# Swapping residues in a nanobody against a Mycolicibacterium SCP2 domain

The target is an SCP2 domain-containing protein from Mycolicibacterium goodii, and the sequence used may be just one domain of it. The binding site is a patch of helices and loops that mixes hydrophobic and charged side chains. The binder is a 112-residue nanobody.

Target sequence: MLREQITALAGAANTRRVAGWTGAVAIVVGEHHWVTCVVGPSAVELSDRSITAPTTLRASSFAALHRWLIDGVDYTHLVASGEFTVLGVYFDVLLLSKVLGLRPDRKASVSR

Starting nanobody: EVQLVESGGGLVQAGGSLRLSCVASGIIVELSVLAWYRQPPGNERDWVATIPGDRTYYADSVKGRFTVSRDNAKNTLYLQMNSLEPEDTATYYCWDVFEEIWGQGTLVTVSS

A model of the two together, with the target as the first chain:
Amino acid sequence: MLREQITALAGAANTRRVAGWTGAVAIVVGEHHWVTCVVGPSAVELSDRSITAPTTLRASSFAALHRWLIDGVDYTHLVASGEFTVLGVYFDVLLLSKVLGLRPDRKASVSR
Amino acid sequence: EVQLVESGGGLVQAGGSLRLSCVASGIIVELSVLAWYRQPPGNERDWVATIPGDRTYYADSVKGRFTVSRDNAKNTLYLQMNSLEPEDTATYYCWDVFEEIWGQGTLVTVSS
């Protein structure tokens, strides 16, 4: 389940990977708000409410979110394919991906 | 190959100022997220400042005294350090959030 997966990723998040960055990214599917990720100094919190965020990640479908959150497809490939659109500050989605562990550490990367 | 080279460190009296530089190669600093860290003698590296895009983030201990910036034409990250205190004595490093590459560092010594 996508909701369970992003909750687990937020619970395991390592905010030290983003060097003191804090922010918020709203994730939208089609025209509907799905979840907002709020990155604080030591934790990532999820809000089901549409909270004002400087950046929105728009997924074309829940299938696109599945490819990102479950299949581990890097979000930049989903942007290139048109499955994701970033509205606002594009660095925030990159940093969110890093803090959620959806962009592996260079030293921790393992060939499968 | 990504390389980060820090310079501008030296000996300065308390209350003085220094500007550190980090020249990058193998990446485009405008398209990356770079940070400054410092390692006081005998201590761990501490986060100092980060500049994703046009936004800046600072450790509480340096807010109001230090300014992080970049020059995209020179592919260089800067740290302007004002009102220096002996507690600012450290080796200063730049770090790339995504490549996870450190520079070799530049020593700043603040005398009382």
């Amino acid at each position: 389940m996508l909701r369970e997966q992003i909750t687990a990723l937020a619970g395991a998040a390592n905010t030290r990977r983003v060097a003191g960055w804090t922010g918020a990214v709203a994730i939208v599917v089609g025209e509907h708000h799905w979840v907002t990720c709020v990155v604080g100094p030591s934790a990532v919190e999820l809000s089901d409410r549409s909270i004002t965020a400087p950046t929105t990640l728009r997924a074309s479908s829940f299938a696109a979110l599945h490819r990102w959150l479950i299949d581990g497809v890097d979000y930049t490939h989903l942007v290139a394919s048109g499955e994701f659109t970033v509205l606002g500050v594009y660095f925030d989605v990159l940093l969110l991906s890093k803090v959620l562990g959806l962009r592996p550490d260079r030293k921790a990367s393992v060939s499968r | 190959e990504v390389q980060l080279v820090e310079s501008g460190g030296g000996l300065v009296q308390a209350g003085g100022s220094l500007r550190l530089s980090c020249v990058a190669s193998g990446i485009i600093v405008e398209l990356s997220v770079l940070a400054w860290y410092r390692q006081p003698p005998g201590n761990e590296r501490d986060w100092v400042a980060t500049i994703p895009g046009d936004r800046t983030y600072y450790a509480d201990s340096v807010k109001g005294r230090f300014t992080v910036s970049r020059d995209n034409a020179k592919n260089t990250l800067y740290l302007q350090m004002n009102s220096l205190e002996p507690e600012d004595t450290a080796t200063y490093y730049c770090w790339d959030v995504f490549e996870e590459i450190w520079g070799q560092g530049t020593l700043v010594t603040v005398s009382s």

All structures and binding outcomes here come from computation, and none has been measured. Residues are numbered sequentially along each chain, not by an antibody scheme.

In the starting model, the nanobody's framework and CDR2 meet the target's A19–T22 loop, while CDR1 and CDR2 rest against target F91 and L95. CDR3 reaches toward target L94, K98 and R106. Each trial makes one swap in the baseline, the best design so far, which is initially the starting nanobody.

## Trial 1: S32→M

Binder S32, in CDR1, only grazes target F91. The swap to methionine is predicted to make the binder far less sticky toward the target. No reliable pose emerges, so any reason is a guess, but the long side chain may not fit where serine does.

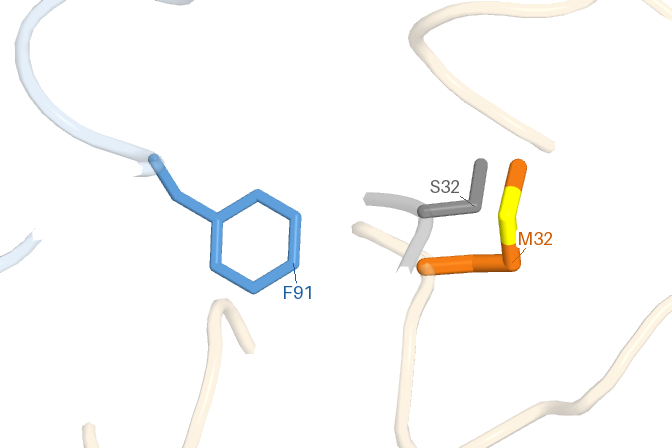
S32→M near target F91, with the old side chain gray, the new one orange and target residues blue. In every panel, a dashed line is a polar contact in that particular model; the text follows the consensus of the predictions, so the two can differ.

## Trial 2: R55→Y

Binder R55, in CDR2, forms a salt bridge with target D92. Following R55→Y, the complex shows severely impaired binding in the model. The variant cannot be placed with confidence. Tyrosine is uncharged, so losing the pairing with aspartate is a plausible cause.

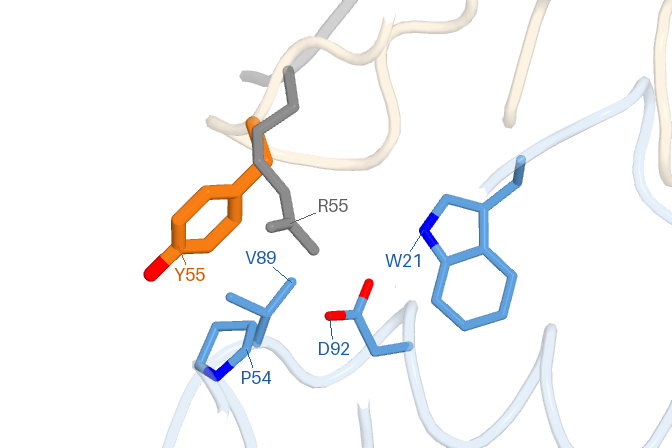
R55→Y with target W21, V89 and D92.

## Trial 3: Y57→N

Binder Y57, also in CDR2, lies against target W21 and T22 and hydrogen-bonds to the T22 backbone. With asparagine there, predicted engagement of the target wanes sharply, and no dependable pose is found. Asparagine can form hydrogen bonds, but probably cannot replace the ring's broad surface.

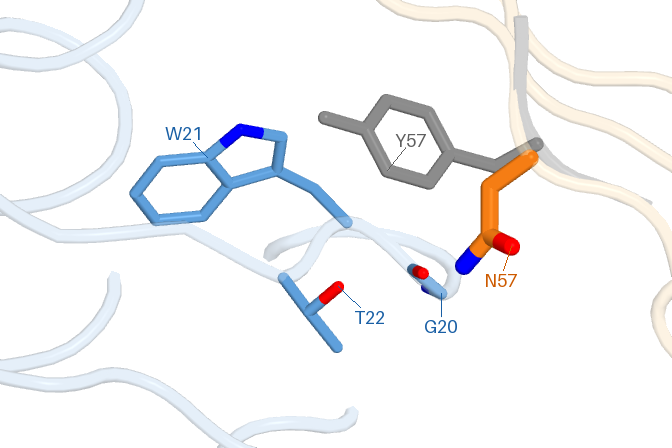
Y57→N, overlaid on the baseline pose, with target G20, W21 and T22.

## Trial 4: Y57→F

This swap removes only the hydroxyl from binder Y57, which has both packing contacts and a hydrogen bond with the target loop. The calculation suggests better binding. F57 still sits against target W21 and T22, though the hydrogen bond is gone. The ring seems to be what matters, and the hydroxyl may cost more to strip of water than it repays. Y57→F joins the baseline.

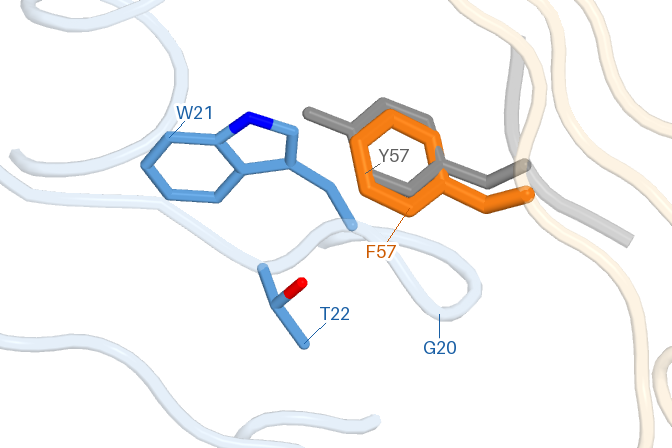
Y57→F with target G20, W21 and T22.

## Trial 5: F98→M

In the baseline, binder F98 in CDR3 leans on target L94 and L95. The methionine variant is predicted to be the stronger binder. M98 keeps target L94, gives up L95 and reaches K98 and R103. Binder P52 also gains contact with target F91, and the backbone of binder V97 hydrogen-bonds to target K98.

A flexible hydrophobic chain may follow the long stems of lysine and arginine better than a rigid ring, letting nearby residues settle. F98→M is carried forward alongside Y57→F.

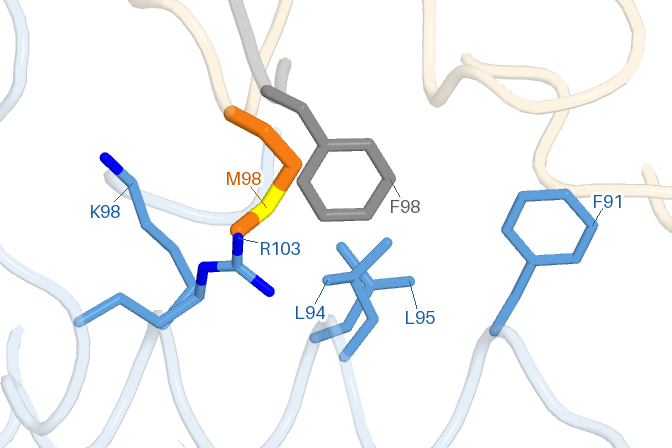
F98→M with target L94, L95, K98 and R103.

## Trial 6: E100→K

Binder E100, in CDR3, makes a salt bridge with target K98. Swapping it for lysine renders the modelled binder much less sticky, with no trustworthy pose. The charge reversal probably turns attraction into repulsion on a surface already rich in positive side chains.

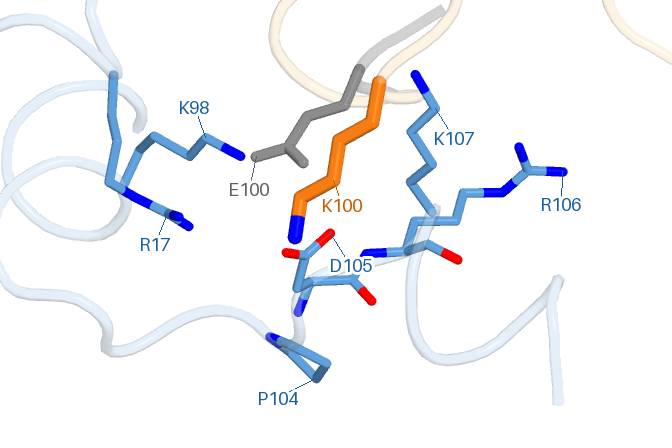
E100→K, overlaid on the baseline pose, with target R17, K98, D105 and R106.

## Trial 7: L31→Y

Binder L31, in CDR1, makes only glancing contact with target F91. Following L31→Y, computed binding is essentially unchanged. The tyrosine brushes target Y90 and F91 without settling against either, which suggests a position at the rim of the interface. The baseline keeps L31.

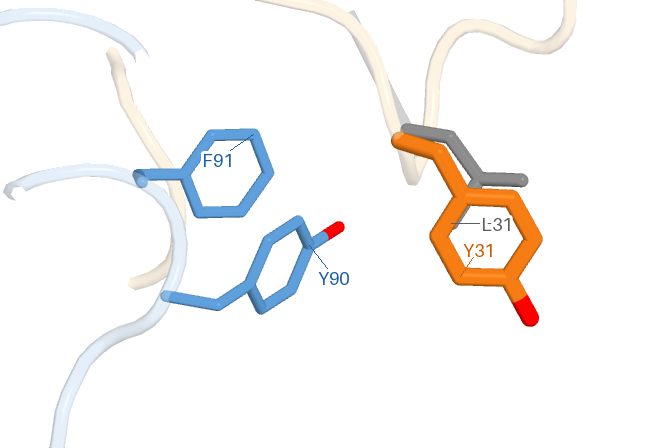
L31→Y with target Y90 and F91.

## Trial 8: F57→N

Binder F57 rests on target W21 and T22, and asparagine is now tried in the updated baseline. Predicted engagement falls steeply, and the pose is uncertain. As in trial 3, a small polar side chain appears to be a poor substitute for the ring.

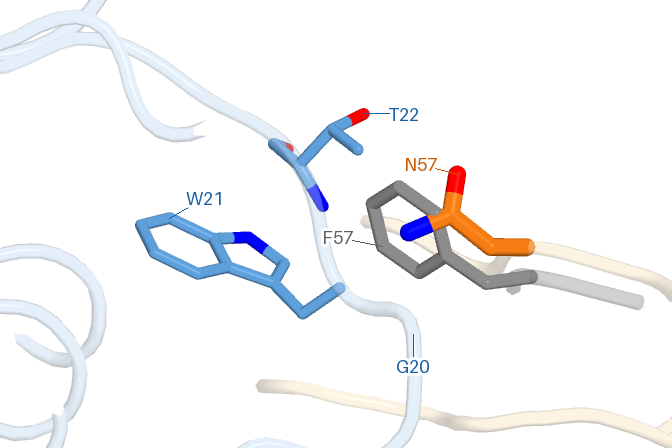
F57→N with target G20, W21 and T22.

## Trial 9: F57→E

Here glutamate replaces the binder ring that covers target W21 and T22. The calculation suggests far poorer binding and yields no convincing pose. The swap removes the aromatic surface and puts a charge beside a tryptophan, and either could be responsible.

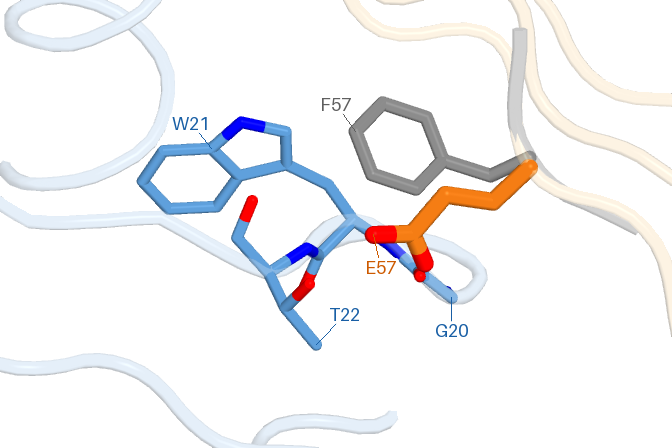
F57→E, overlaid on the baseline pose, with target G20, W21 and T22.

## Trial 10: L31→M

Binder L31, which skims target F91, becomes methionine. Versus the baseline, this variant is expected to bind about equally well. M31 touches F91 just as lightly, so this position seems to contribute little with any of the three side chains. L31 stays.

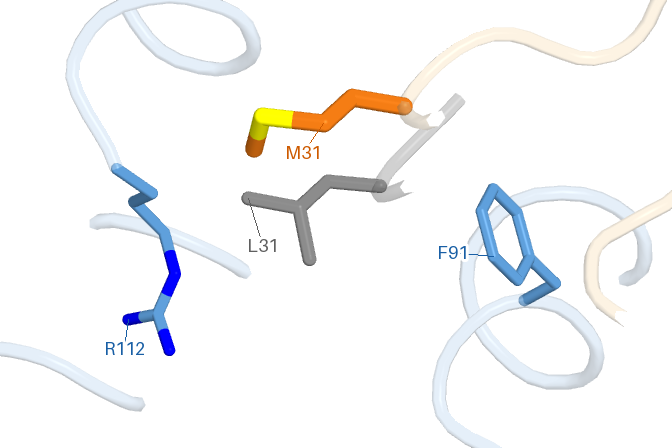
L31→M with target F91 and R112.

## Trial 11: P52→F

Binder P52, in CDR2, nestles against target F91 and L95. Phenylalanine here is predicted to leave the binder far less sticky, and the model settles on no clear pose. Although the patch is hydrophobic, the larger ring may crowd it. Losing proline's rigidity could also alter the loop.

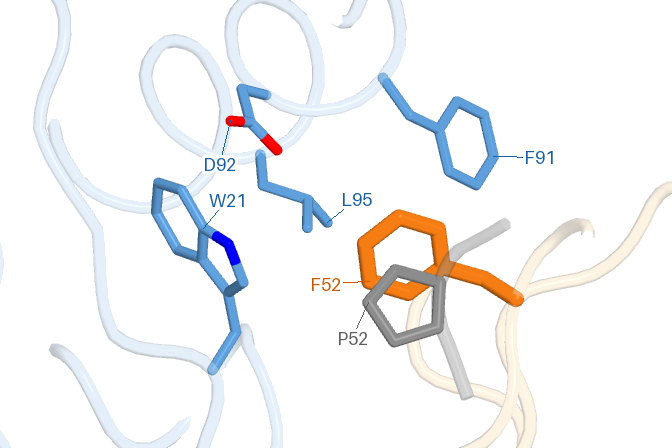
P52→F with target W21, F91, D92 and L95.

## Trial 12: S32→R

Binder S32, at the edge of target F91, is swapped for arginine. Modelled binding is then badly impaired, with no reliable placement. Neutral methionine and charged arginine fare alike here, pointing to size, or the loss of serine itself, more than to charge.

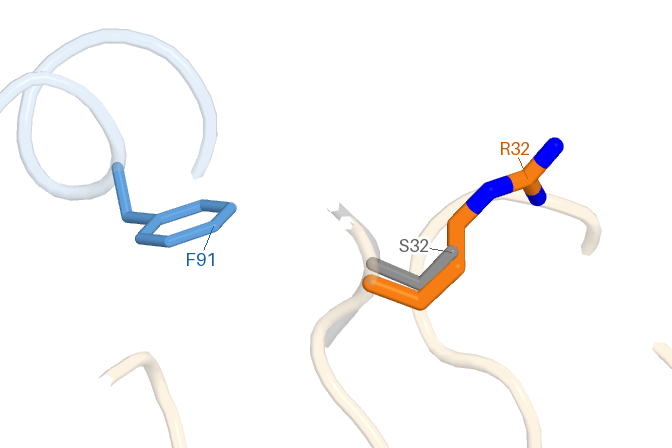
S32→R with target F91.

## Trial 13: G53→R

Binder G53, in CDR2, has only slight contact with target F91. Computed engagement by the arginine variant drops sharply, leaving the pose unresolved. Glycine has no side chain and allows unusual backbone angles, so arginine might either collide with neighbours or strain the turn.

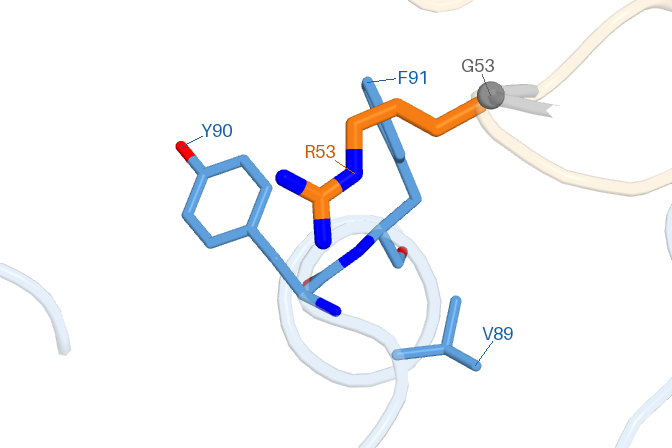
G53→R, overlaid on the baseline pose, with target V89, Y90 and F91.

## Trial 14: T50→I

Binder T50, in CDR2, touches target A19 and hydrogen-bonds to its backbone. The prediction for isoleucine is much poorer binding. I50 contacts target V18, A19 and W21, and binder E100 gains contact with target D105, but isoleucine cannot make threonine's hydrogen bond.

Binder W47 also loses its hydrogen bond to target A19, binder V97 loses its bond to target K98, and binder V33 leaves target L95. The added hydrophobic contact apparently comes at the price of a disturbed interface.

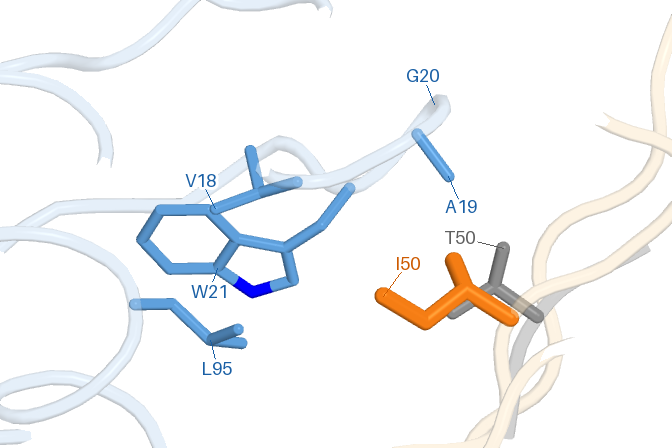
T50→I with target V18, A19, G20 and W21.

## Trial 15: V33→A

Binder V33, in CDR1, fits against target F91 and L95. The alanine variant is predicted to be a weaker binder than the baseline. A33 hardly reaches either residue, probably leaving a gap in the hydrophobic patch. A new hydrogen bond from the backbone of binder E99 to target R106 does not appear to compensate.

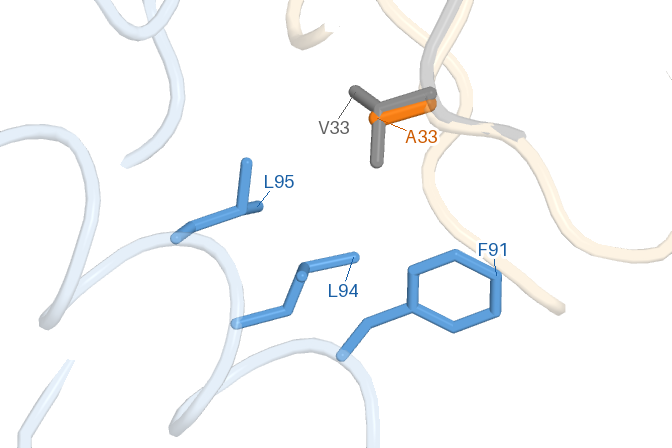
V33→A with target F91, L94 and L95.

## Trial 16: A35→V

Binder A35, in CDR1, lies just within reach of target A19. Valine renders the binder far less sticky in the model, and no credible pose results. Binder Y37, W47 and T50 already surround that alanine, so there may be no room for two more methyl groups.

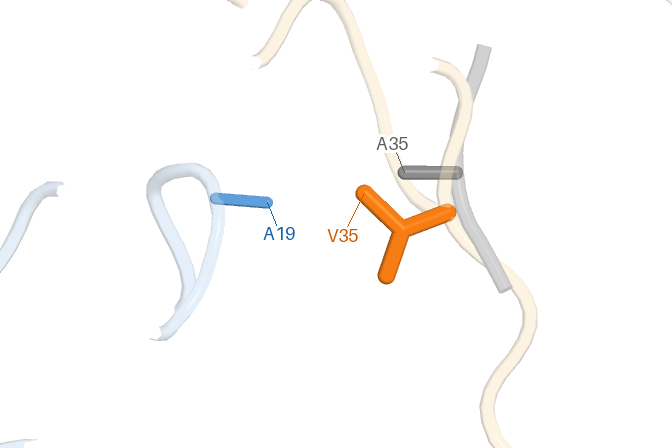
A35→V with target A19.

## Trial 17: W95→Y

Binder W95, in CDR3, touches target A19 in the starting model but has no consistent target contact in the current baseline. Following W95→Y, predicted binding improves. Y95 has no consistent contact either, and binder E99 loses its salt bridge to target R106. The contacts do not explain the gain, though a smaller ring might help CDR3 settle. W95→Y enters the baseline.

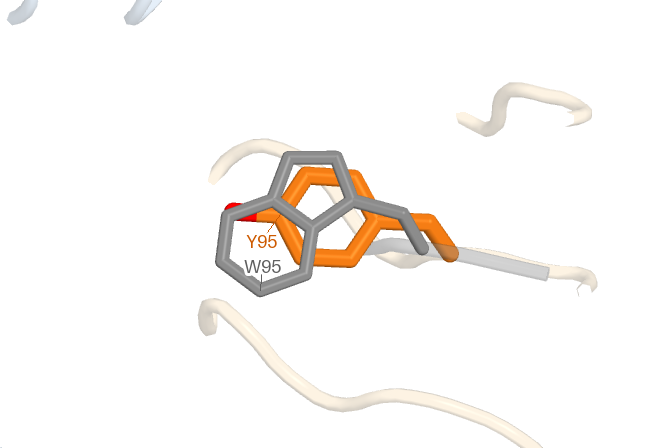
W95→Y, with no target residue close enough to be drawn.

## Trial 18: F57→N

With Y95 in place, binder F57, still against target W21 and T22, is again swapped for asparagine. Predicted engagement weakens greatly. This time there is a pose, in which N57 hydrogen-bonds to the backbone of target G20 but no longer covers W21 or T22. One polar bond seems a poor trade for aromatic packing.

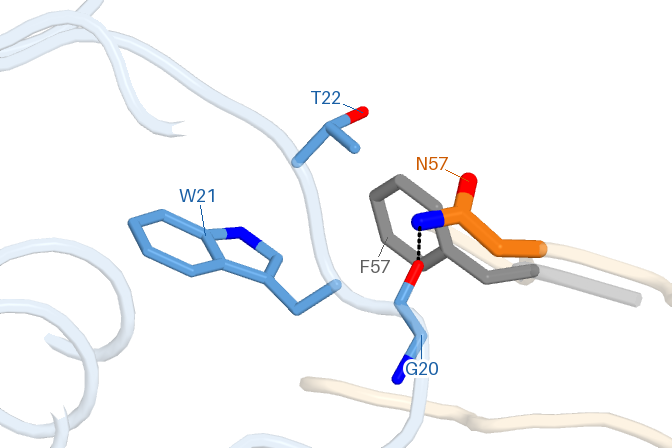
F57→N with target G20, W21 and T22.

## Trial 19: V33→L

Binder V33, which contacts target F91 and L95, grows by one carbon to leucine. The calculation suggests far poorer binding. L33 keeps only target L95, binder P52 loses both F91 and L95, and binder V97 loses target V18.

Binder E99 regains its salt bridge to target R106, while binder E100 touches target D105 and hydrogen-bonds to the R106 backbone. Leucine may prop the hydrophobic surfaces apart, at a cost these peripheral contacts cannot cover.

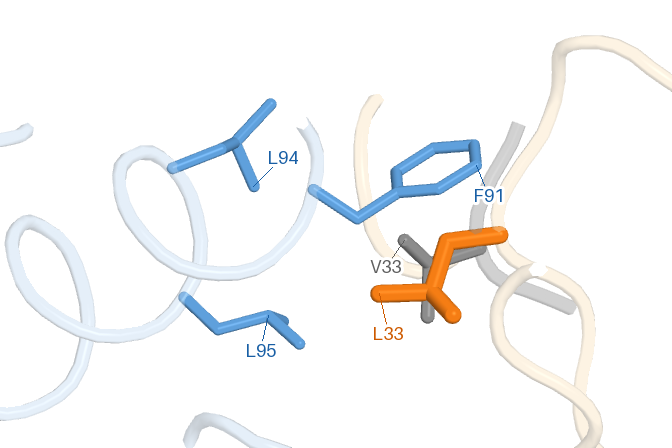
V33→L with target F91, L94 and L95.

## The resulting design

The best design overall carries Y57→F, F98→M and W95→Y. It is predicted to bind far better than the starting nanobody, although confidence in its modelled interface is only moderate.

Final nanobody: EVQLVESGGGLVQAGGSLRLSCVASGIIVELSVLAWYRQPPGNERDWVATIPGDRTFYADSVKGRFTVSRDNAKNTLYLQMNSLEPEDTATYYCYDVMEEIWGQGTLVTVSS

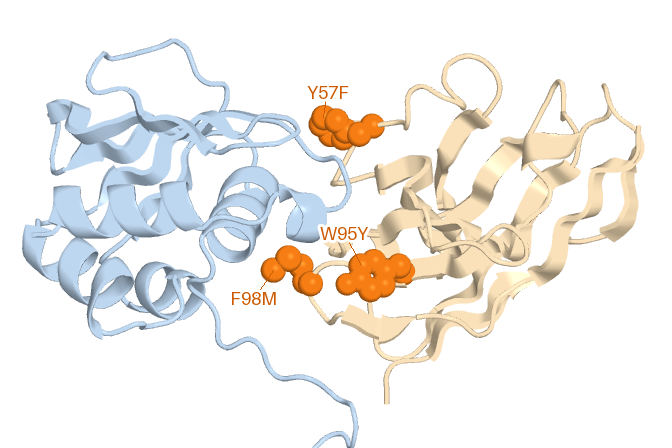
The whole final complex, with the target pale blue, the binder pale orange and the side chains at positions 57, 95 and 98 of the binder as orange spheres.

## What this target wants from a binder

At the target's A19–T22 loop, the predictions favor an aromatic ring at binder position 57, with phenylalanine ahead of tyrosine and both well ahead of asparagine or glutamate. They also favor T50, which hydrogen-bonds to the backbone of target A19, and a small A35. Binder Y37 and W47 complete this contact, though neither is varied.

Against target F91 and L95, the models prefer the compact hydrophobic pair V33 and P52. Alanine seems too small at binder position 33, and leucine the wrong shape or too large. In CDR3, flexible M98 suits target L94, K98 and R103, while V97 contacts target V18 and K98. Tyrosine is favored over tryptophan at binder position 95, for reasons that remain unclear.

The predictions also favor keeping two charge pairs: binder R55 with target D92, and binder E100 with target K98. They argue against added bulk at binder positions 32, 35, 52 and 53, whereas position 31 accepts both swaps tried. Light contact does not necessarily mean spare room, and new contacts are a poor bargain in these models when they disturb the central fit.